A binder to this metallopeptidase family protein faces a chemically mixed site, in which acidic side chains, nonpolar groups and the backbone of glycine-containing loops lie close together. Covering such a surface strips water from polar groups, a cost that the new contacts have to repay.

The target sequence is: MVTIEEMGRMLDEIADSFPEEMFRELSGGIVLVPELKLNPMSVNSDLYILGEYHRGFNSGKYILIYYGSFMKVYGYMEESELKERLEHTLKHEFIHHLEALAGERGLEKEDAKNLFDYIMLRDWKSRK

The starting design, a helical minibinder of 84 residues, is: SAEEVYREALSLPPDELFNVVDAFARQGADRRQRRGLEYNARRIARLAASGDPDDAREARRLQARFADGARILFLRLEEERRRQ

The two are predicted to dock like this:
């Protein structure tokens, strides 16, 4: 069974594979917490929130990964399969981050930097 | 305290913001937790050093966001230690 410390090392390894620009303005980084979190719309207490993207009105941005939820959903898997699921979840949260950055720069007004960030997001969405 | 982290990060010279990141590393922040601050400390230092007044203004604006991010990371690390 993968421990929270082992999952933290998996996250470090996955994050090392990401382009450095993905961490632009992600000042709170990637946070791994032991908690289990249920989706409030869950009818049978069986829909778990694996990760969240957080940003405040005047605060920093960070990604939260719920170890408890992750182990509840995927804890039976082999370590390599679990890491693949973790990478998929993390990519999903980074897509939210890239969308937030693009929105702040006004994609409709497009400049070279915003277009670059948007292209990165599109390339990421096309990969599995 | 989180307030002290914020005020220190806001008041430091832009080319010294790496000291904030290094302090978090010494306090046990993992790479994944501090990478955003690290990237932005470099970006702020570069803008502040450019000599362009518009870049200096942008560096100052980004430094406020950096300081808030440092406050957030501090609070997260405190919470993690309390759960240990």
């Amino acid at each position: 069974m993968v421990t929270i410390e082992e999952m933290g090392r998996m996250l470090d390894e996955i994050a090392d594979s990401f382009p450095e620009e993905m961490f632009r303005e992600l000042s709170g980084g990637i946070v791994l917490v032991p908690e289990l979190k249920l989706n409030p719309m869950s009818v049978n207490s069986d829909l778990y929130i694996l990760g969240e993207y957080h940003r405040g009105f005047n605060s920093g941005k960070y990604i939260l990964i719920y170890y408890g939820s992750f182990m509840k959903v995927y804890g039976y898997m082999e370590e390599s399969e679990l890491k693949e699921r973790l990478e998929h979840t993390l990519k999903h949260e980074f897509i939210h981050h890239l969308e937030a950055l693009a929105g702040e720069r006004g994609l409709e007004k497009e400049d070279a930097k915003n277009l670059f960030d948007y292209i990165m997001l599109r390339d990421w969405k096309s990969r599995k | 305290s989180a307030e002290e982290v914020y005020r220190e990060a806001l008041s430091l010279p832009p080319d010294e913001l790496f000291n904030v990141v290094d302090a978090f590393a010494r306090q046990g922040a993992d790479r994944r937790q501090r990478r955003g601050l690290e990237y932005n400390a470099r970006r702020i230092a570069r803008l502040a050093a450019s000599g362009d007044p518009d870049d200096a203004r942008e560096a100052r604006r980004l430094q406020a966001r950096f300081a808030d991010g440092a406050r957030i990371l501090f609070l997260r690390l405190e919470e993690e230690r309390r759960r240990q």

All structures and outcomes here are computed rather than measured, with effects on binding predicted by evaluating modelled interfaces. Each variant carries one mutation in the binder and is compared with the best design so far, from which it is made. A mutation is carried forward only where stated.

Following I72L, the complex with the target is predicted to be about as stable as that of the starting design. In the binder's fourth helix, I72 rests against target S59, G60 and Y62, whereas leucine only grazes G28 and Y62. Binder D68 and R76 also lose their packing against target S59 and V31, respectively. The contacts do not explain why this looser fit carries no clear penalty.

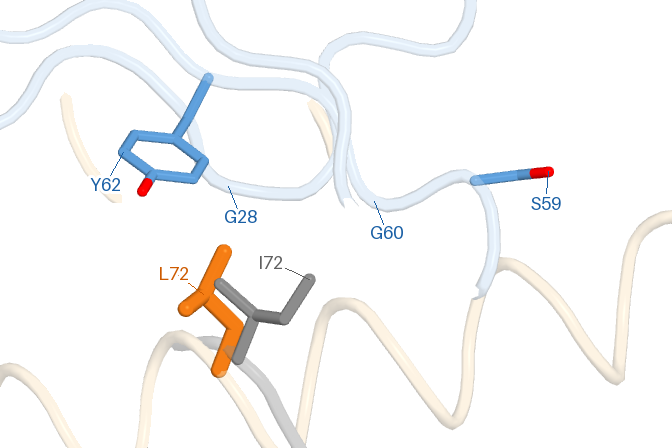
I72L is shown with the old side chain in gray, the new one in orange, and target G28, S59, G60 and Y62 in blue. In every panel, a dashed line is a polar contact in that particular model; the text goes by what most predictions agree on, which may be fewer bonds.

Computed scoring of R83I against the target places it roughly level with the starting design. Near the binder's C terminus, arginine forms a salt bridge with target E35, while isoleucine lies against the neighbouring P34 instead. Contacts elsewhere are both gained and lost, and the salt bridge appears dispensable.

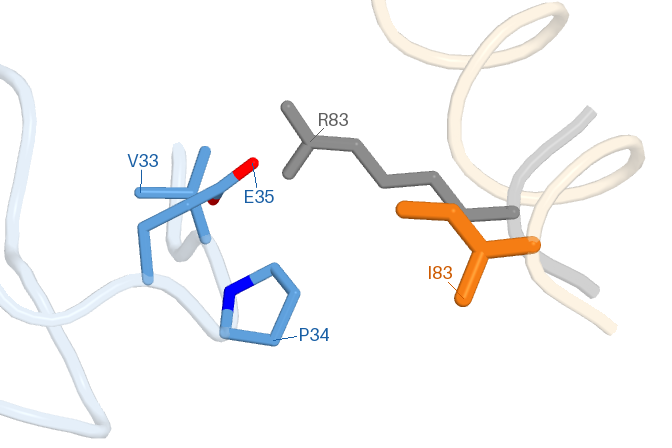
R83I is shown with target V33, P34 and E35.

According to the structural model, D68E leaves binding to the target essentially unaffected. Binder D68, in the fourth helix, touches target S59 and hydrogen-bonds to the backbone of G60. Glutamate keeps the charge but is one methylene longer, and it lies against G60 without that bond, apparently an even exchange.

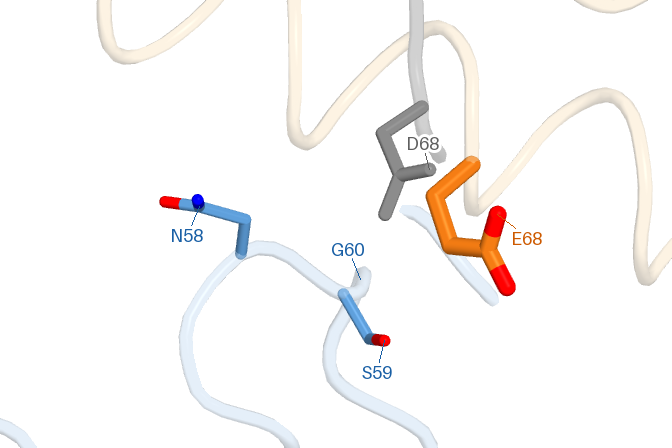
D68E is shown with target N58, S59 and G60.

If the binder takes on R76I, its engagement with the target is expected to be preserved. Arginine and isoleucine both contact target V31 from this fourth-helix position. Since valine offers only a hydrocarbon side chain, the contact probably depends on nonpolar surface more than on charge.

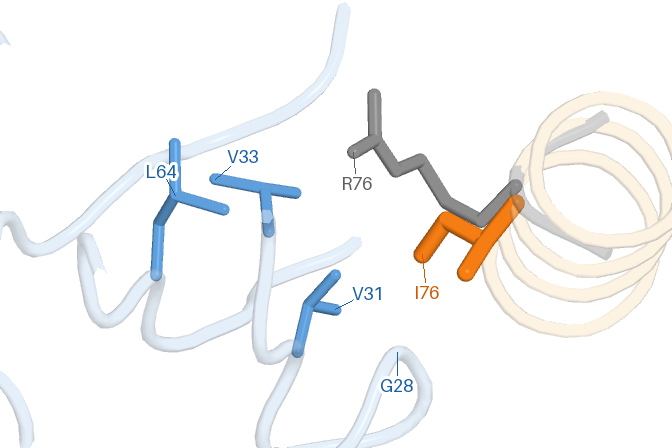
R76I is shown with target G28, V31, V33 and L64.

Following L37E, the complex is predicted to be less stable. Binder L37, in the third helix, sits against target S27, and the glutamate variant cannot be placed reliably on the target. A carboxylate may be costly to desolvate where leucine fits, although there are no dependable new contacts to confirm this.

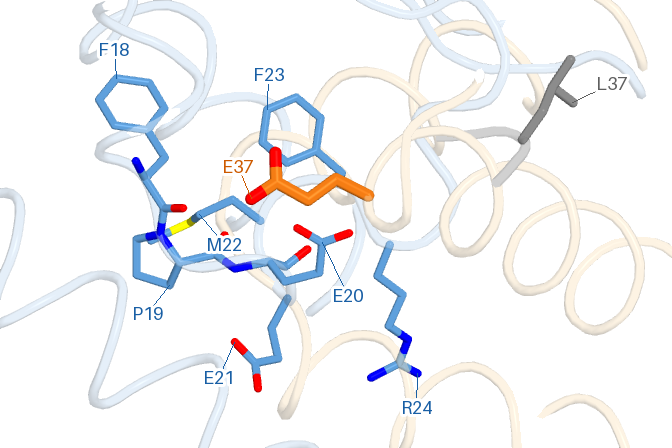
L37E is laid onto the earlier design's pose, with target residues F18 through R24 drawn.

Scoring of the modelled R32K complex places it above the starting design, and this variant becomes the best design so far. Early in the third helix, lysine retains arginine's salt bridge with target D12, its packing against L11 and I30, and its main-chain hydrogen bonds to D12 and I30. It gives up a hydrogen bond to the backbone of target G8 and adds packing against D12. Elsewhere, binder R35 gains a hydrogen bond to the target F18 backbone and binder D68 settles against target G60, while binder I72 leaves target S59. The slimmer cation may seat better here, though the gain cannot be traced to any one contact.

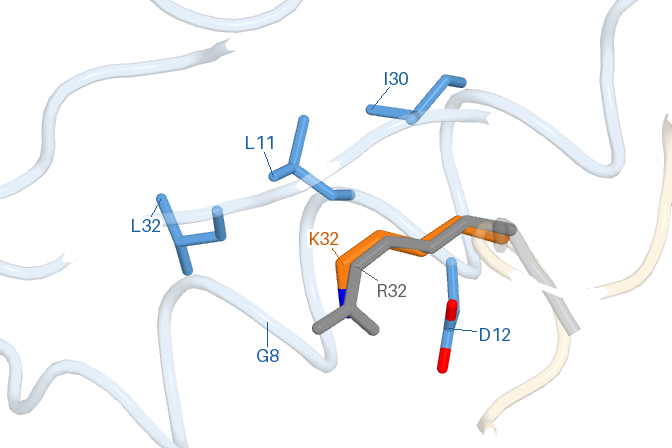
R32K is shown with target G8, L11, D12, I30 and L32.

According to the structural model, G69K greatly decreases binding to the target. Binder G69, in the fourth helix, lies just within reach of target S27, G28 and G60, and with lysine there the model finds no trustworthy arrangement of the complex. The absence of a side chain probably lets the helix approach these loops, leaving no room for a long, charged one.

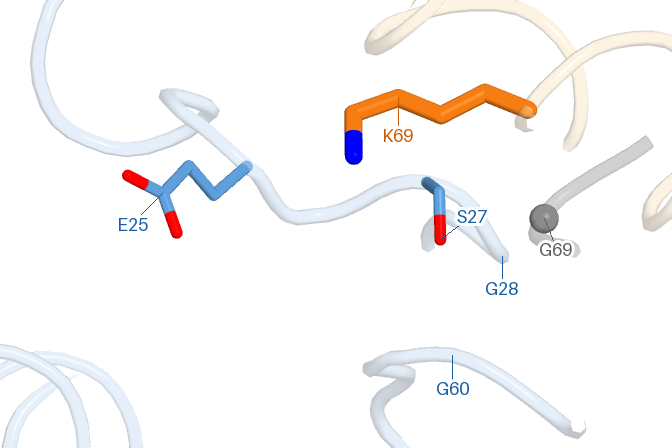
G69K is shown with target E25, S27, G28 and G60.

If the binder takes on R65V, its engagement with the target is predicted to be enhanced, and the mutation is carried forward with R32K. In the fourth helix, R65 forms salt bridges with target E25 and E104 but also sits near the positive charge of target K61. Valine instead fits against target E25 and S59, and its backbone hydrogen-bonds to S27. Relief of repulsion and a compact fit plausibly outweigh the lost salt bridges, which often contribute little when exposed to water.

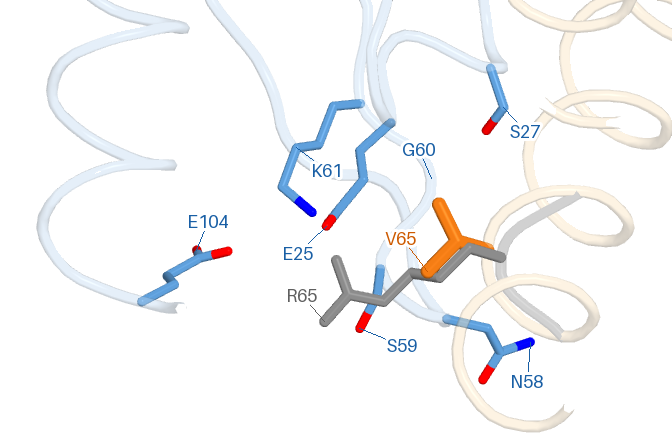
R65V is shown with target E25, S27, S59, K61 and E104.

Following D68Y, the modelled complex is far less stable than that of R32K+R65V. In that design, binder D68 hydrogen-bonds to the backbone of target N58, S59 and G60. Tyrosine keeps only a packing contact with G60, and binder V65 loses its contact with target E25. A small carboxylate is well suited to accepting hydrogen bonds from a loop's amides, which a bulky ring presumably cannot match. The earlier tolerance of glutamate fits a preference for an acidic group.

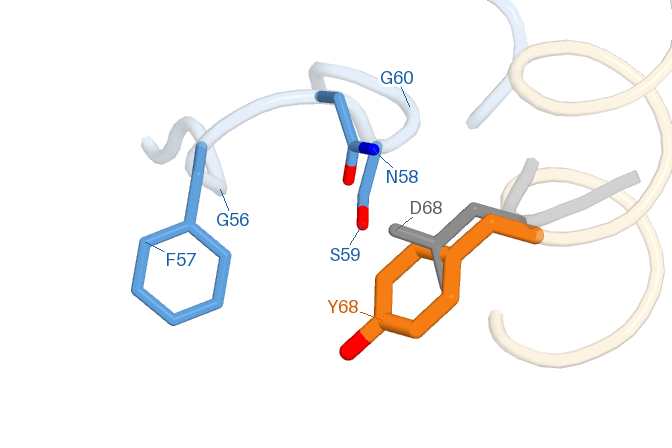
D68Y is shown with target residues G56 through G60.

Computed scoring of Y39Q places it far below the best design so far. From the third helix, binder Y39 spreads across target E20, E21, F23 and R24, while the glutamine variant has no well-defined binding position. The aromatic ring likely supplies a broad surface for F23 and the aliphatic parts of its charged neighbours, which a flexible amide cannot replace.

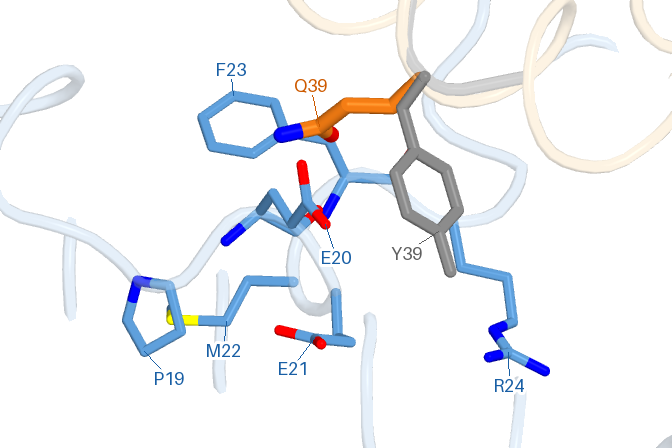
Y39Q is laid onto the earlier design's pose, with target residues P19 through R24 drawn.

According to the structural model, L37D sharply decreases binding to the target. The mutation removes the leucine that meets target S27, and the resulting complex is too uncertain for its contacts to be read. Both acidic replacements at this position fare poorly, suggesting that it needs nonpolar surface or rejects negative charge. Aspartate's low helix propensity may add to the cost.

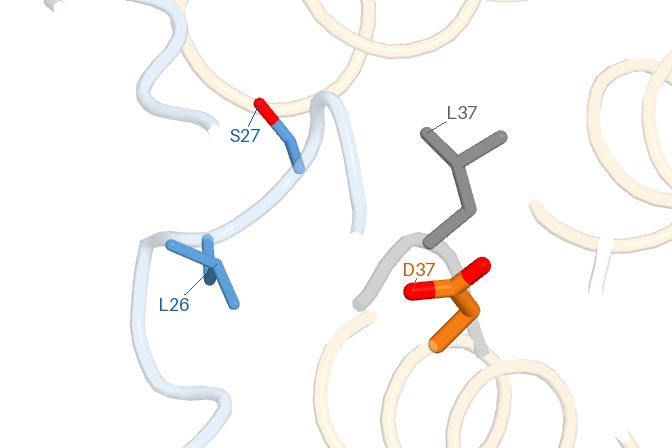
L37D is laid onto the earlier design's pose, with target L26 and S27 drawn.

If the binder takes on G36M, its engagement with the target is expected to be severely impaired. Binder G36, in the third helix, only brushes target F23, L26 and S27. Methionine makes fuller contact with them, and binder I72 and R76 gain contacts with target S59 and G28, respectively. However, binder K32 loses its backbone hydrogen bond with target I30, and binder L37 and Y39 come away from target S27 and F23. The added bulk seems to wedge the helix out of position, at its neighbours' expense.

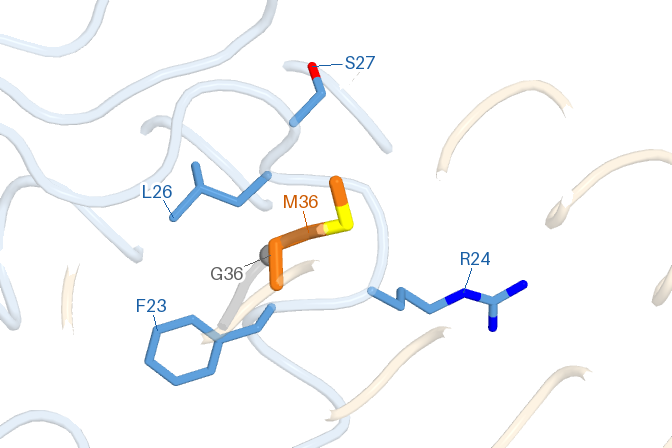
G36M is shown with target F23, R24, L26 and S27.

Following R35P, the complex is predicted to be much less stable. Binder R35 hydrogen-bonds to the backbone of target A15 and F18 and leans on F23, whereas the proline variant yields no reliable placement. Proline lacks the amide hydrogen needed for helical hydrogen bonding, so it may distort the third helix as well as remove these contacts.

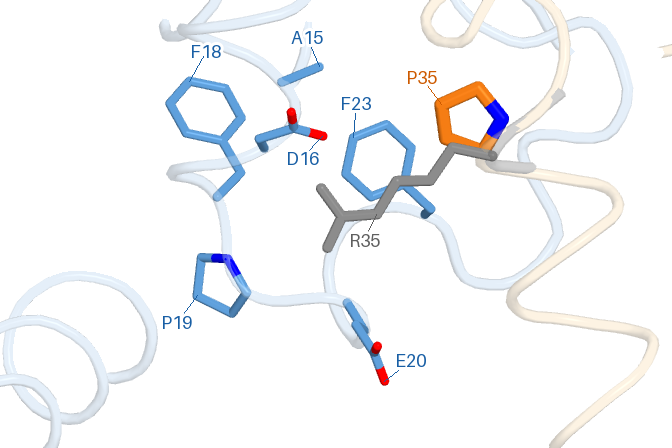
R35P is shown with target A15, D16, F18 and F23.

Scoring of N40R against the target predicts a place far below the best design so far. Binder N40, also in the third helix, hydrogen-bonds to the backbone of target F23 and E25. With arginine, the binder's position on the target is uncertain. Bonds to a main chain demand precise reach, and arginine is probably too long to stand in for the short amide.

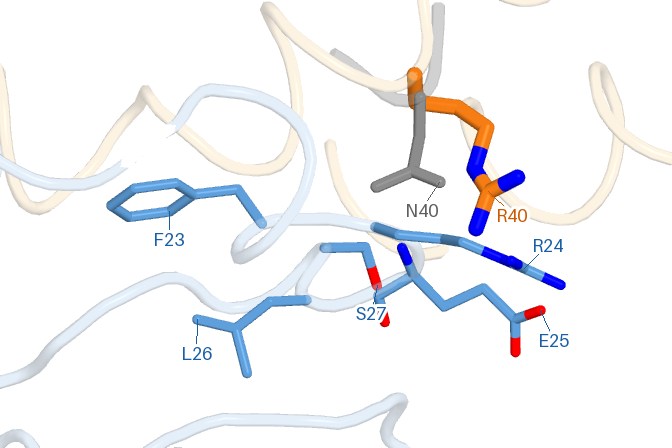
N40R is shown with target residues F23 through S27.

According to the structural model, R35L increases binding to the target, and it joins R32K+R65V in the best design so far. Leucine gives up arginine's hydrogen bonds to the backbone of target A15 and F18 and nestles against A15 and F23, while binder K32 loses its packing against target D12. Alanine and phenylalanine form a nonpolar patch that leucine can probably cover at a lower desolvation cost. Leucine also favors helices, so the contrast with proline suggests that backbone geometry and packing matter more here than arginine's hydrogen bonds.

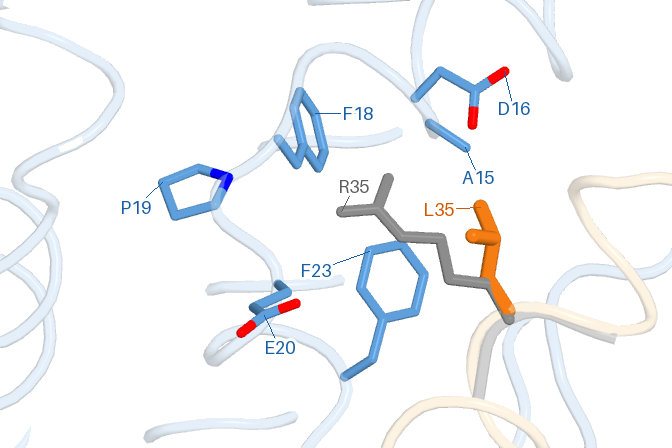
R35L is shown with target A15, D16, F18 and F23.

If the binder takes on R43T, its predicted engagement with the target is largely preserved. Binder R43, in the third helix, lies near the like charge of target R24, which the neutral threonine scarcely reaches. Target R24 gains packing with binder N40 and a salt bridge with binder E58, but also comes near binder R61. One repulsion may simply be traded for another.

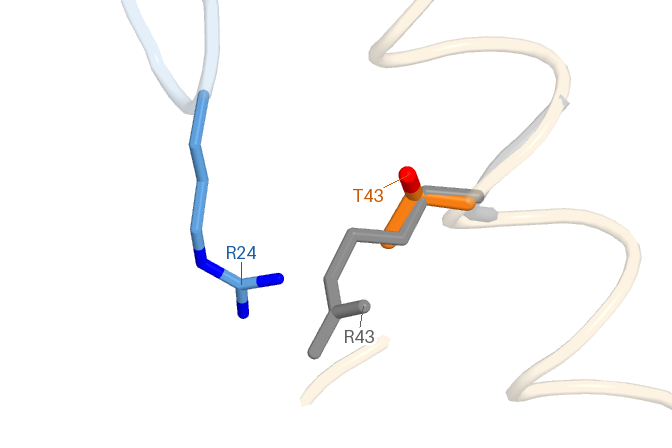
R43T is shown with target R24.

Following R43E, the modelled complex is about as stable as that of the best design so far. Glutamate turns the like-charge pairing with target R24 into a salt bridge, and R24 again meets binder N40, E58 and the positively charged R61. With positive, neutral and negative side chains all faring similarly, charge at binder position 43 appears to count for little.

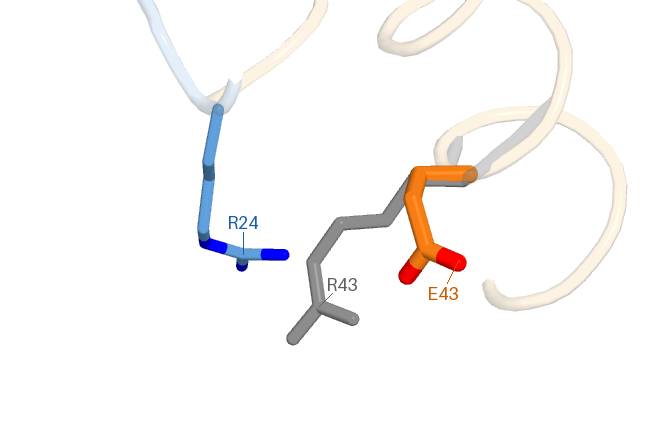
R43E is shown with target R24.

Computed scoring of Y6R places it below the best design so far. Binder Y6 reaches from the first helix to rest against target N58, whereas arginine makes no consistent contact with the target. Loss of the ring's packing is the simplest explanation, although an effect on the binder's own fold is also possible.

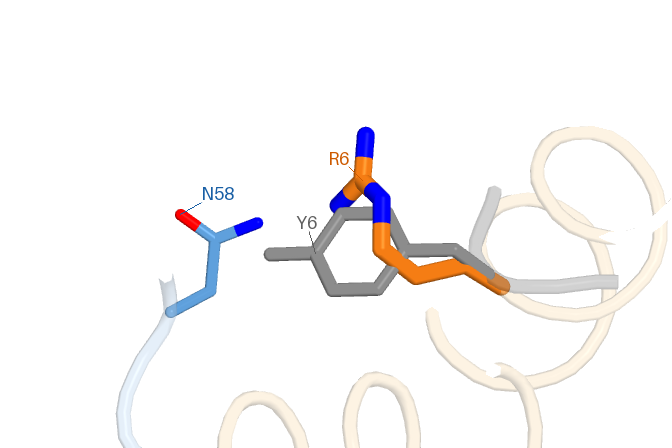
Y6R is shown with target N58.

The best design overall is R32K+R35L+R65V, which ranks far above the starting design in predicted binding and has a confidently modelled interface.

Its sequence is: SAEEVYREALSLPPDELFNVVDAFARQGADRKQRLGLEYNARRIARLAASGDPDDAREARRLQAVFADGARILFLRLEEERRRQ

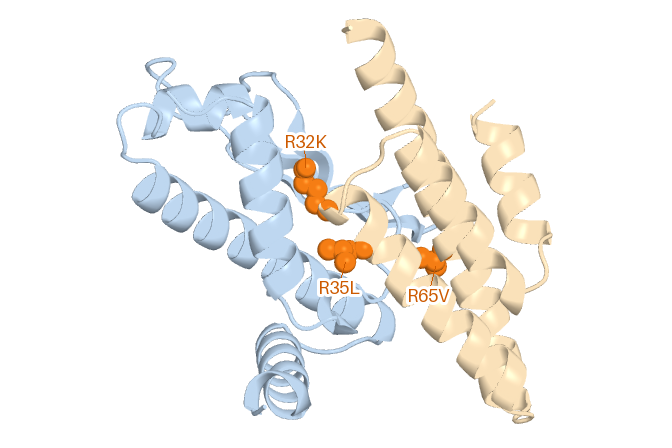
The whole final complex is shown with the target in pale blue, the binder in pale orange and the side chains of R32K+R35L+R65V as orange spheres.

The predictions favor a binder whose third and fourth helices fit closely against the target's loops. On the third helix, they prefer lysine to arginine at position 32, where it pairs with target D12 and lies along L11 and I30. They favor a helix-compatible nonpolar residue such as leucine at 35 for target A15 and F23, leucine at 37 for target S27, an aromatic ring at 39 across target F23 and its neighbours, and a short amide at 40 for the backbone of target F23 and E25. On the fourth helix, they favor a compact nonpolar residue such as valine at 65 and a carboxylate at 68 facing the backbone of target N58 to G60, a loop that binder Y6 also supports. Binder positions 36 and 69 are best left as glycine on present evidence, though only large replacements were examined.

Binder positions 43, 72, 76 and 83 tolerate the mutations tried, and a salt bridge gained or lost is by itself a poor guide to predicted binding. What the predictions disfavor is bulk at 36, 40, 68 or 69, an acidic residue at 37, proline at 35, and replacement of the tyrosine at 6 or 39 with a flexible polar side chain.